The binder covers a mostly helical face of an excisionase-family DNA-binding domain from Caldicellulosiruptor, together with the edge of its neighbouring strands. This surface mixes exposed aromatic side chains with lysines and an arginine.

Target: MENKKAYTVQEAAKLLSLGKTTIYELIWQNKLKHIKIGRKIIIPETAIQEFIVANTKTNKEWKEEEWNVSIKK

Starting antibody Fv: VH: QVQLVQSGAEVKKPGASVKVSCKASGYTFTDHDMHWVRQAPGQRPEWMGWIGIADGKTKYSQKFQDRVNLTRDTSASTVFMELINLRFEDTAIYYCIRDFDGGPWGQGTLVTVSS VL: EIVLTQSPLSLPVTLGQPASISCRSSQDYEDGDLALFLNWFQQRPGQSPRRLIYKGSNRDSGVPDRFSGSGSGTDFTLRISRVEAEDIGVYYCMQSMQAPPTFGQGTRLEIK

Backbone model:
Amino acid sequence: MENKKAYTVQEAAKLLSLGKTTIYELIWQNKLKHIKIGRKIIIPETAIQEFIVANTKTNKEWKEEEWNVSIKK
Amino acid sequence: QVQLVQSGAEVKKPGASVKVSCKASGYTFTDHDMHWVRQAPGQRPEWMGWIGIADGKTKYSQKFQDRVNLTRDTSASTVFMELINLRFEDTAIYYCIRDFDGGPWGQGTLVTVSS
Amino acid sequence: EIVLTQSPLSLPVTLGQPASISCRSSQDYEDGDLALFLNWFQQRPGQSPRRLIYKGSNRDSGVPDRFSGSGSGTDFTLRISRVEAEDIGVYYCMQSMQAPPTFGQGTRLEIK
Repeated sequence: MENKKAYTVQEAAKLLSLGKTTIYELIWQNKLKHIKIGRKIIIPETAIQEFIVANTKTNKEWKEEEWNVSIKK
Repeated sequence: QVQLVQSGAEVKKPGASVKVSCKASGYTFTDHDMHWVRQAPGQRPEWMGWIGIADGKTKYSQKFQDRVNLTRDTSASTVFMELINLRFEDTAIYYCIRDFDGGPWGQGTLVTVSS
Repeated sequence: EIVLTQSPLSLPVTLGQPASISCRSSQDYEDGDLALFLNWFQQRPGQSPRRLIYKGSNRDSGVPDRFSGSGSGTDFTLRISRVEAEDIGVYYCMQSMQAPPTFGQGTRLEIK
């Protein structure tokens, strides 16, 4: 792991294996903490770790629920 | 099919309150969020607020934050928008909208404020 | 707050001819990310707005392919390749990147 303490939206997206739009949505929803300085958004390392901890759950249940909704359509 | 069905039109006096409902169907209610927007006659739409359905967290426009309250009833798949201390300029069509990318929209609820 | 400025505000067109509507943002975040959250809506007379284009250039389900969205940075365009009578209405751009979400002033498209 790099010694980096803060990340851009693009860097956070890459680190979490998510799209940039998903990062912005998580920030909107108050699910991913951030620092806003003018037009710049910075995501602290601690925010990344807190996000991972808060959302480390049984992906099988989440994935099956979302998958089943899609299939039924 | 995804549907957002809003409560019917309302006529109110200045100083009163209105509570508009938006019932969702055709999707897992708690997997998506809800925005509220209003459109006064001849004007562009104006965002009022947002509610996270899963956790009930809200964000409000600075213009409305002292007068709007968003709630939801997950057992009824329904979001409520309450606007208090109504003024003549609050006359508008009020819409619920699912998710961040602006769709789908409810059919709209006309709220008329007149003395 | 991000201000969206549309031009023209009134757009008379001849049936079958192309039309273009411009939307310019007062600001963007770094690296042009506003484009990821730029949407276009059509509002026919007496109806609620209908989404045409979402997340920059994606056409919504059921939207004819004569509608397209493009742009980057702070400058965005909605194009109609061949205007039809059913296209009469007001068109809005909208950004959902930053609270508050904001709309352009609208462009009234009319058949001349």

Numbering runs sequentially along each chain. Binder residues are called heavy or light, and all others belong to the target. Every structure here is computed, and every effect rests on a model's assessment of the interface, not on measurement.

At the start, the heavy chain and light CDR3 surround target Trp28, while light CDR1 stretches across Lys20, Thr21 and Tyr24 to Arg39 and Lys40.

## Round 1

Heavy His35Tyr, light Phe37Asn and light Gln98Glu together are predicted to bind more weakly than the starting design. Heavy His35 lay against Trp28, light Phe37 against Thr21 and Tyr24, and light Gln98 grazed Trp28 and Lys36. The variant cannot be placed reliably, and no single change can be blamed.

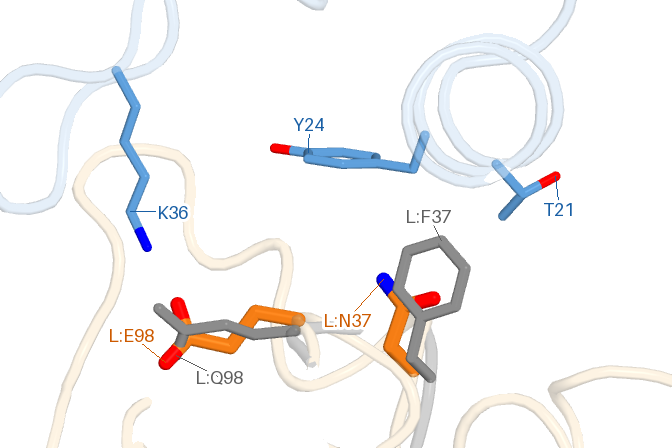
Light Phe37Asn and Gln98Glu are overlaid on the earlier pose near Thr21, Tyr24 and Lys36, with old side chains gray, new ones orange and target residues blue. Throughout, dashed lines are the polar contacts of just the one model drawn; the text follows the consensus of the predictions, so the two can differ.

## Round 2

Heavy Lys57Arg is predicted to be neutral. The lysine only brushed Asn30, whereas arginine hydrogen-bonds to the backbone of Gln29 and Asn30. Light Asp28 meanwhile loses its backbone bond to Arg39, perhaps offsetting this. The starting design remains the incumbent.

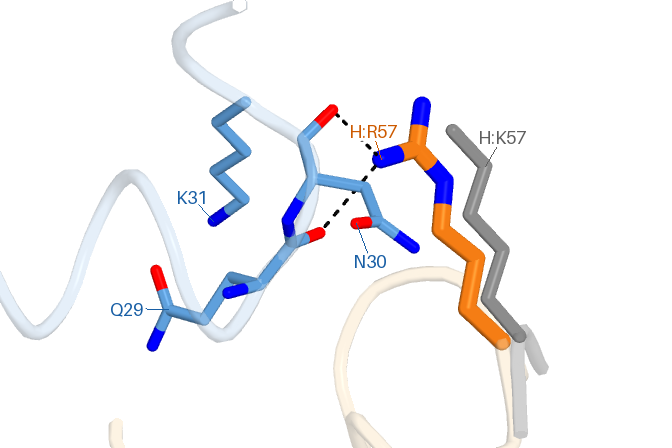
Heavy Lys57Arg is shown with Gln29, Asn30 and Lys31.

## Round 3

Light Asp31Glu with light Met97Leu gives a predicted gain, and both are kept. Light Asp31 skimmed Gln10; the longer glutamate reaches loosely toward Thr8, Val9, Lys20 and Tyr24. The leucine rests on Tyr24 as methionine did. Light Glu30 gains packing and a backbone bond with Arg39, while light Tyr29 loses its bond to Lys36. The two changes' contributions cannot be separated.

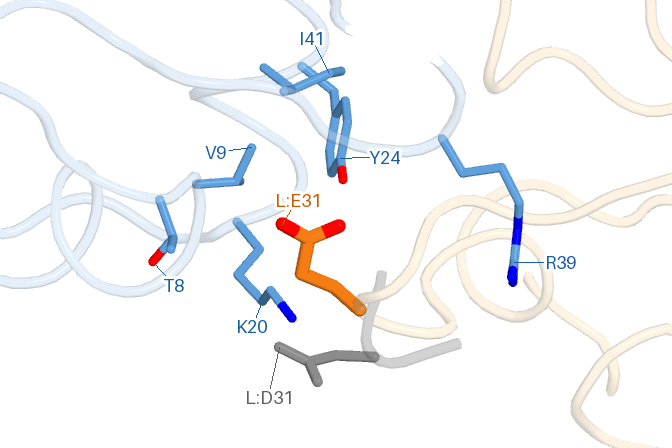
Light Asp31Glu is shown near Thr8, Val9, Lys20 and Tyr24, with the old binder overlaid on the new pose.

## Round 4

Light Tyr29Lys is predicted to bind far more weakly than the incumbent. The tyrosine nestled among Tyr24, Lys36, Arg39 and Ile41. No dependable pose emerges for lysine, whose charge may be unwelcome beside basic residues.

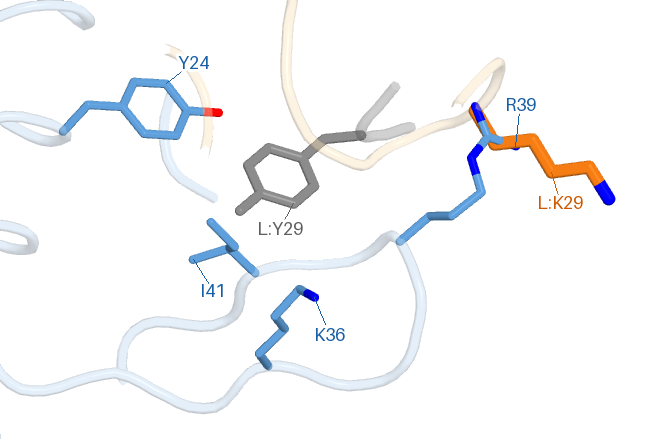
Light Tyr29Lys is overlaid on the earlier pose among Tyr24, Lys36, Arg39 and Ile41.

## Round 5

Light Tyr29Ile brings a large predicted loss, again with uncertain placement. Isoleucine is uncharged, so repulsion cannot be the whole story here. Its branched, nonpolar side chain may fit this partly polar niche poorly.

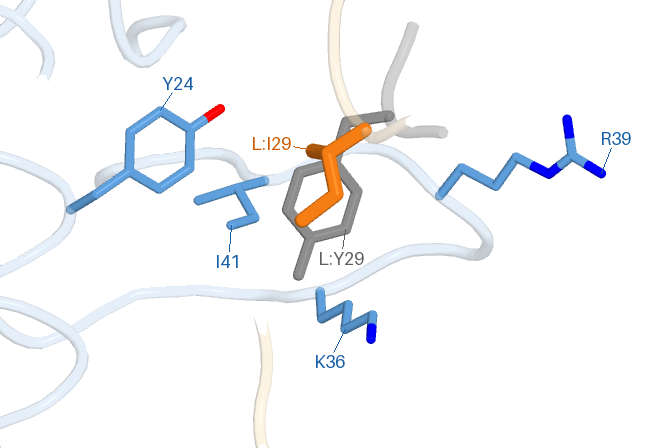
Light Tyr29Ile is shown with Tyr24, Lys36, Arg39 and Ile41.

## Round 6

For light Tyr29Arg with light Phe37Asp, the predicted effect is strongly negative. The model finds no convincing arrangement. Either adding positive charge near Lys36 and Arg39 or removing the ring that covers Thr21 and Tyr24 could be responsible.

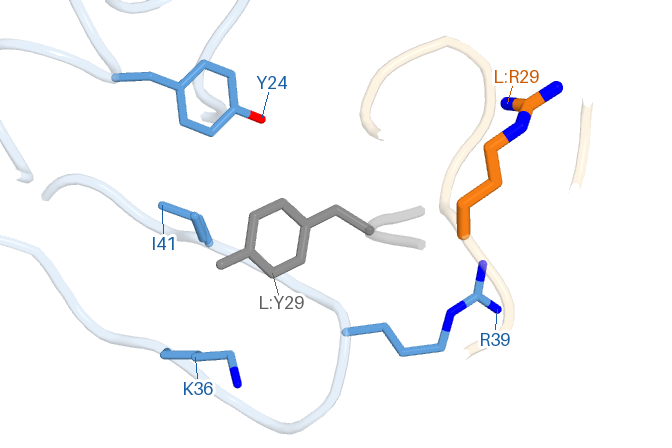
Light Tyr29Arg is overlaid on the earlier pose beside Tyr24, Lys36, Arg39 and Ile41.

## Round 7

Light Tyr29Asn is predicted to bind more tightly and becomes the incumbent. The ring's broad packing gives way to a hydrogen bond with Tyr24, and light Gln98 now bonds to Lys36. The niche apparently needs no ring: a small, neutral, polar group suits it and may leave Lys36 more accessible.

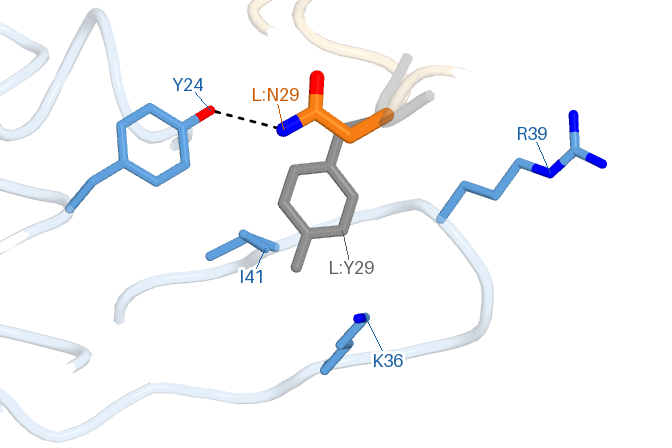
Light Tyr29Asn is shown with Tyr24, Lys36, Arg39 and Ile41.

## Round 8

Light Gln98Glu is predicted to be beneficial and is carried forward. The hydrogen bond to Lys36 becomes a salt bridge, with little change in side-chain shape, and light Glu31 settles against Thr8. This change was part of the round 1 loss, which shows how little a combined result says about each member.

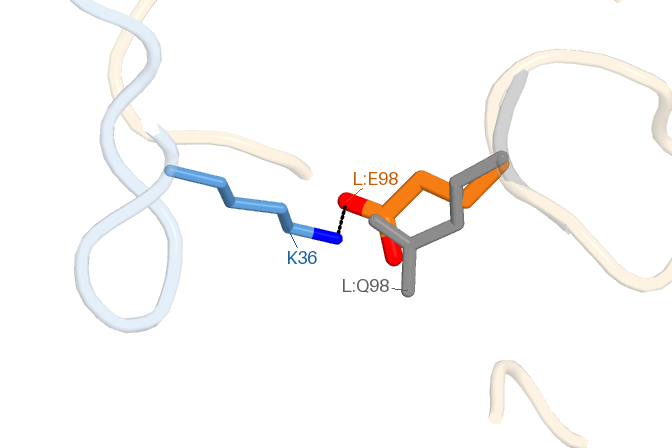
Light Gln98Glu is shown with Lys36.

## Round 9

Heavy Lys57Arg, on this newer background, leaves predicted binding about the same and is not kept. Where lysine grazed Gln29 and Asn30, arginine bonds to their backbone and leans on Asn30. Light Gln27 also meets Arg39. Such peripheral contacts may be worth little when water can supply similar bonds.

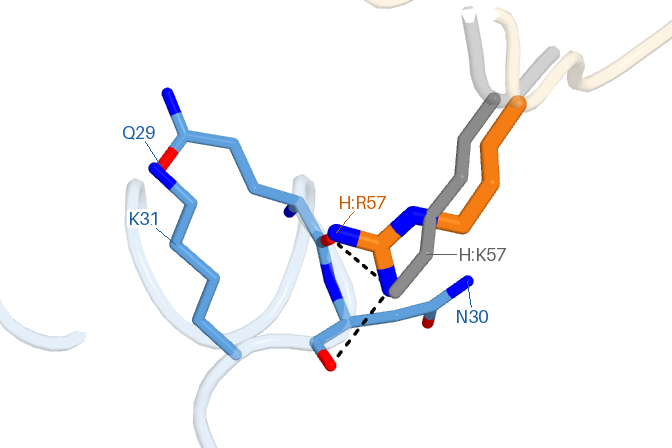
Heavy Lys57Arg is shown beside Gln29, Asn30 and Lys31.

## Round 10

Light Glu31Tyr is predicted to be deleterious. In the incumbent, the glutamate now lies against Thr8 and Val9, bonds to the backbone of Val9 and Gln10, and forms a salt bridge with Lys20. Tyrosine keeps the packing and bonds to the Ile41 backbone, but probably cannot make up for the carboxylate's interactions.

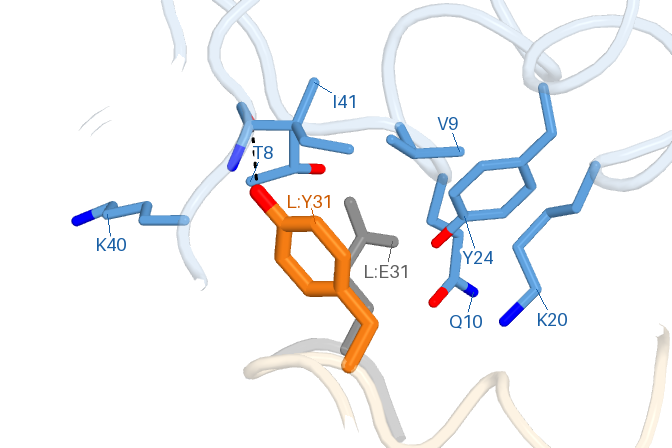
Light Glu31Tyr is shown with Thr8, Val9, Gln10, Lys20 and Ile41.

## Round 11

Heavy Lys57Ser, heavy Asp101Tyr and light Pro101Ile together yield a predicted gain, and all enter the incumbent. Heavy Ser57 gives up the lysine's marginal contacts. Heavy Asp101 had no stable partner, whereas tyrosine lies against Glu25 and hydrogen-bonds to it. Light Ile101 meets Trp28, as proline did. Replacing an acid near Glu25 is an attractive explanation, but no change is isolated.

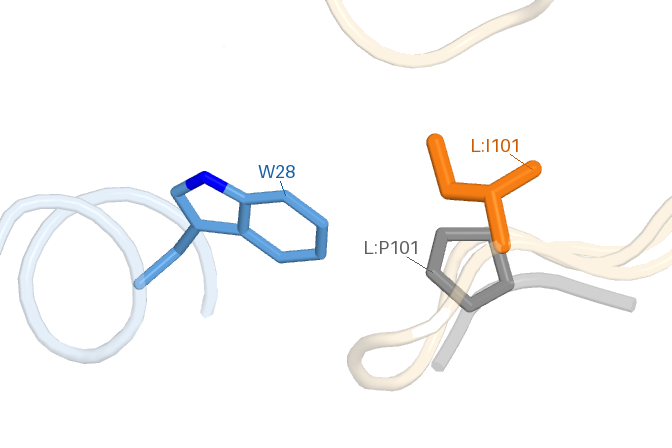
Light Pro101Ile is shown with Trp28.

## Round 12

Heavy Asp33Asn with light Glu31Asp is predicted to bind more weakly. Heavy Asn33 preserves the bond to Gln29. Light Asp31 pairs with Lys40, abandoning Thr8, Val9, Gln10 and Lys20. That suggests reach matters as well as charge, though the heavy change may contribute.

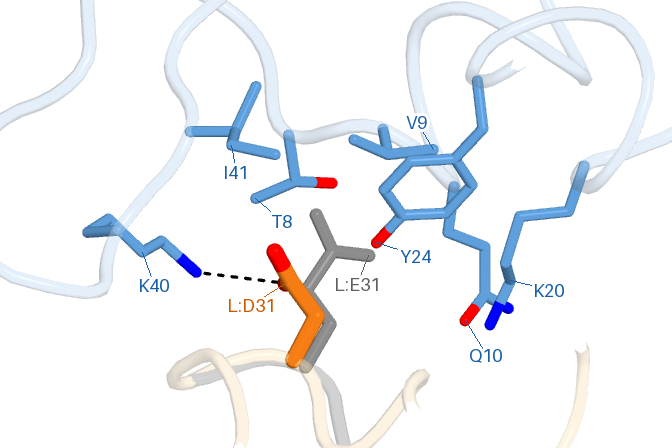
Light Glu31Asp is shown with Thr8, Val9, Gln10, Lys20 and Lys40.

## Round 13

Light Leu36Val produces a predicted loss. Leucine sat against Lys20 and Thr21, while the shorter valine scarcely reaches Thr21. Light Glu31 also slips off Thr8. Heavy Phe100 gains contact with Gln29, apparently too little to compensate.

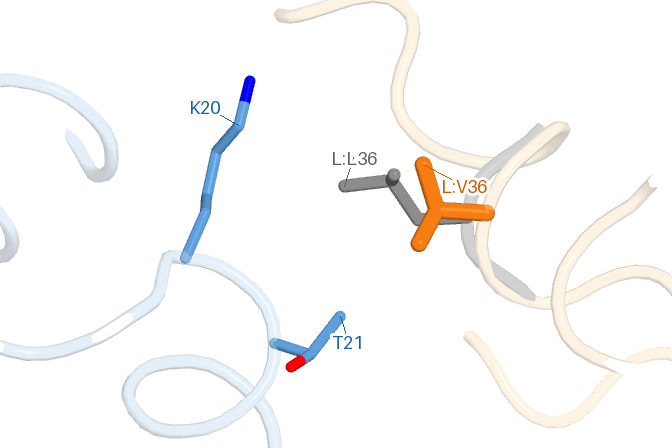
Light Leu36Val is shown with Lys20 and Thr21.

## Round 14

Light Leu36Asp is predicted to be strongly deleterious. Aspartate trades the leucine's packing for a salt bridge with Lys20, and light Glu31 loses its hold on Val9 and Gln10. Light Glu31 and Asp33 already engage Lys20 in the incumbent, so another acid may crowd them. As with valine, the nonpolar cover seems to be missed.

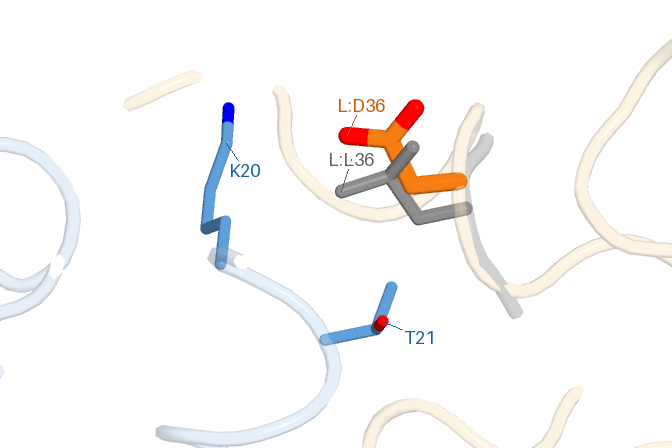
Light Leu36Asp is shown with Lys20 and Thr21.

## Round 15

With light Asp28Ala, the predicted effect is sharply negative. Its backbone bond to Arg39 survives, so direct contacts do not explain this. However, light Glu30 loses its Arg39 backbone bond and its Lys40 packing, and light Glu31 leaves Thr8. The aspartate may shape the loop or complement the nearby positive charge.

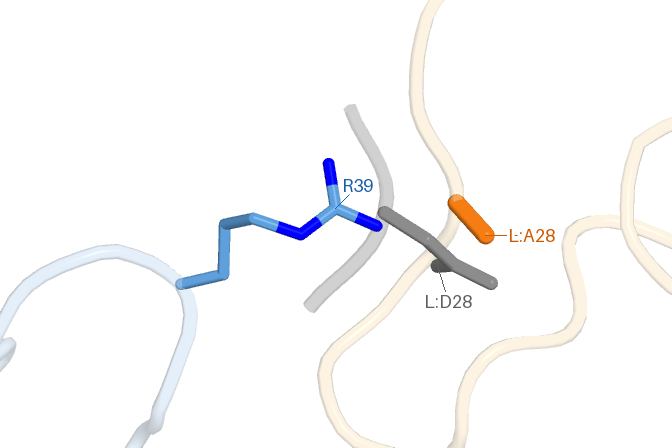
Light Asp28Ala is shown with Arg39.

## Round 16

Heavy Phe100Leu makes no clear predicted difference, so the incumbent stays. Leucine retains the contact with Trp28 but not Glu25. Light Ser96 gains a backbone bond to Trp28, while light Leu36 releases Lys20. An aromatic ring seems optional here.

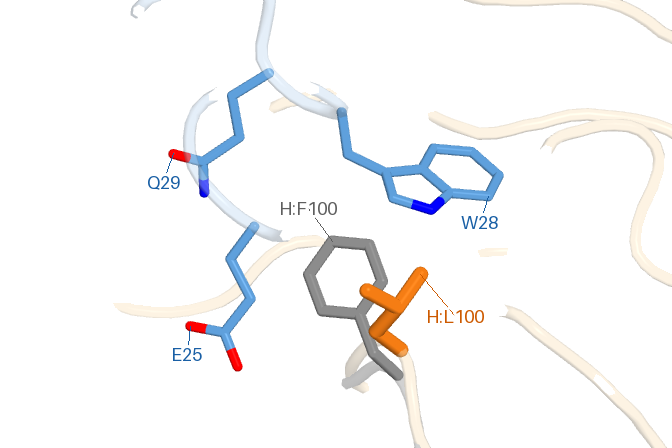
Heavy Phe100Leu is shown with Glu25, Trp28 and Gln29.

## Round 17

Light Asn29Tyr with light Ala99Leu is predicted to bind much more weakly. Tyrosine recovers its old packing but forfeits the asparagine's bond to Tyr24. Leucine touches Trp28 as alanine did, while heavy Lys59 moves from Trp28 to Asn30. The reversion agrees with round 7, though crowding by leucine may add to the loss.

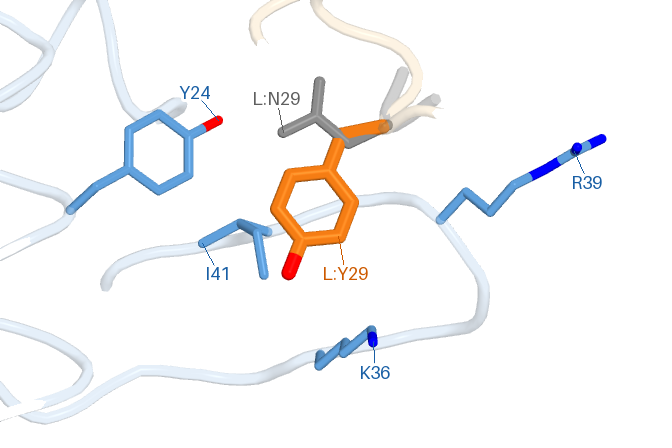
Light Asn29Tyr is shown with Tyr24, Lys36, Arg39 and Ile41.

## Round 18

Light Asp33Tyr causes a large predicted loss. The aspartate formed a salt bridge with Lys20 and a hydrogen bond with Tyr24. Tyrosine still touches both residues and reaches Val9 and Gln10, but loses those bonds, and light Glu31 parts from Thr8 and Val9. The ring probably intrudes on its neighbour's site.

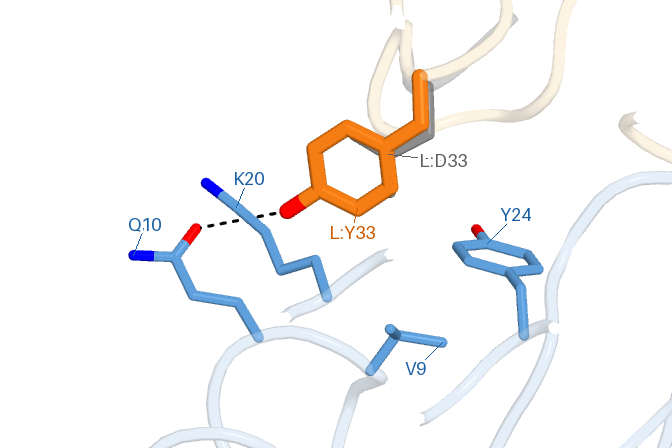
Light Asp33Tyr is shown with Val9, Gln10, Lys20 and Tyr24.

## The resulting design

The best design overall comes from round 11: VH: QVQLVQSGAEVKKPGASVKVSCKASGYTFTDHDMHWVRQAPGQRPEWMGWIGIADGSTKYSQKFQDRVNLTRDTSASTVFMELINLRFEDTAIYYCIRDFYGGPWGQGTLVTVSS VL: EIVLTQSPLSLPVTLGQPASISCRSSQDNEEGDLALFLNWFQQRPGQSPRRLIYKGSNRDSGVPDRFSGSGSGTDFTLRISRVEAEDIGVYYCMQSLEAPITFGQGTRLEIK

It carries heavy Lys57Ser and Asp101Tyr, and light Tyr29Asn, Asp31Glu, Met97Leu, Gln98Glu and Pro101Ile. It is predicted to bind far more tightly than the start, with moderate confidence in the modelled interface.

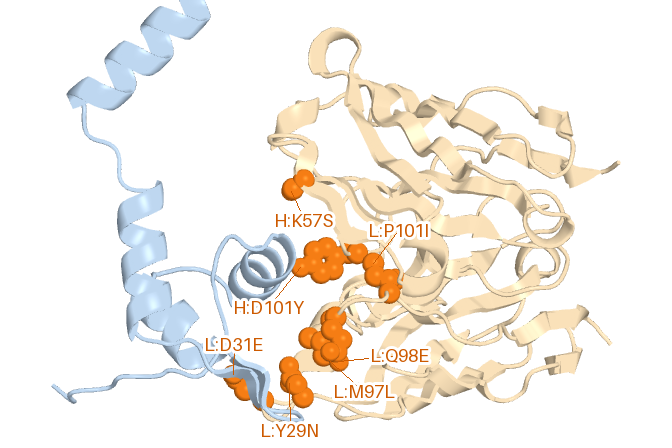
The final complex is shown with the target pale blue, the binder pale orange and side chains that differ from the start as orange spheres.

## What this target wants

The predictions favor precisely placed acids along the basic surface: light Glu31 and Asp33 at Lys20, light Glu98 at Lys36, and light Asp28 near Arg39. Around Tyr24, they favor a small polar asparagine at light 29. Light Leu36 supplies nonpolar cover for Lys20 and Thr21, beside light Phe37 and Leu97 on Tyr24, although the latter two are never tested alone.

Trp28 stays enclosed by heavy His35, Trp47, Trp50, Lys59 and Phe100, with light Ala99 and Ile101; leucine also serves at heavy 100. Heavy Asp33 and Tyr101 add hydrogen bonds to Gln29 and Glu25.

The predictions disfavor lysine or isoleucine at light 29, tyrosine at light 31 or 33, alanine at light 28, and a shorter or acidic residue at light 36. Extra bonds from heavy 57 bring no clear benefit, and a new contact is a poor trade when it unsettles light CDR1.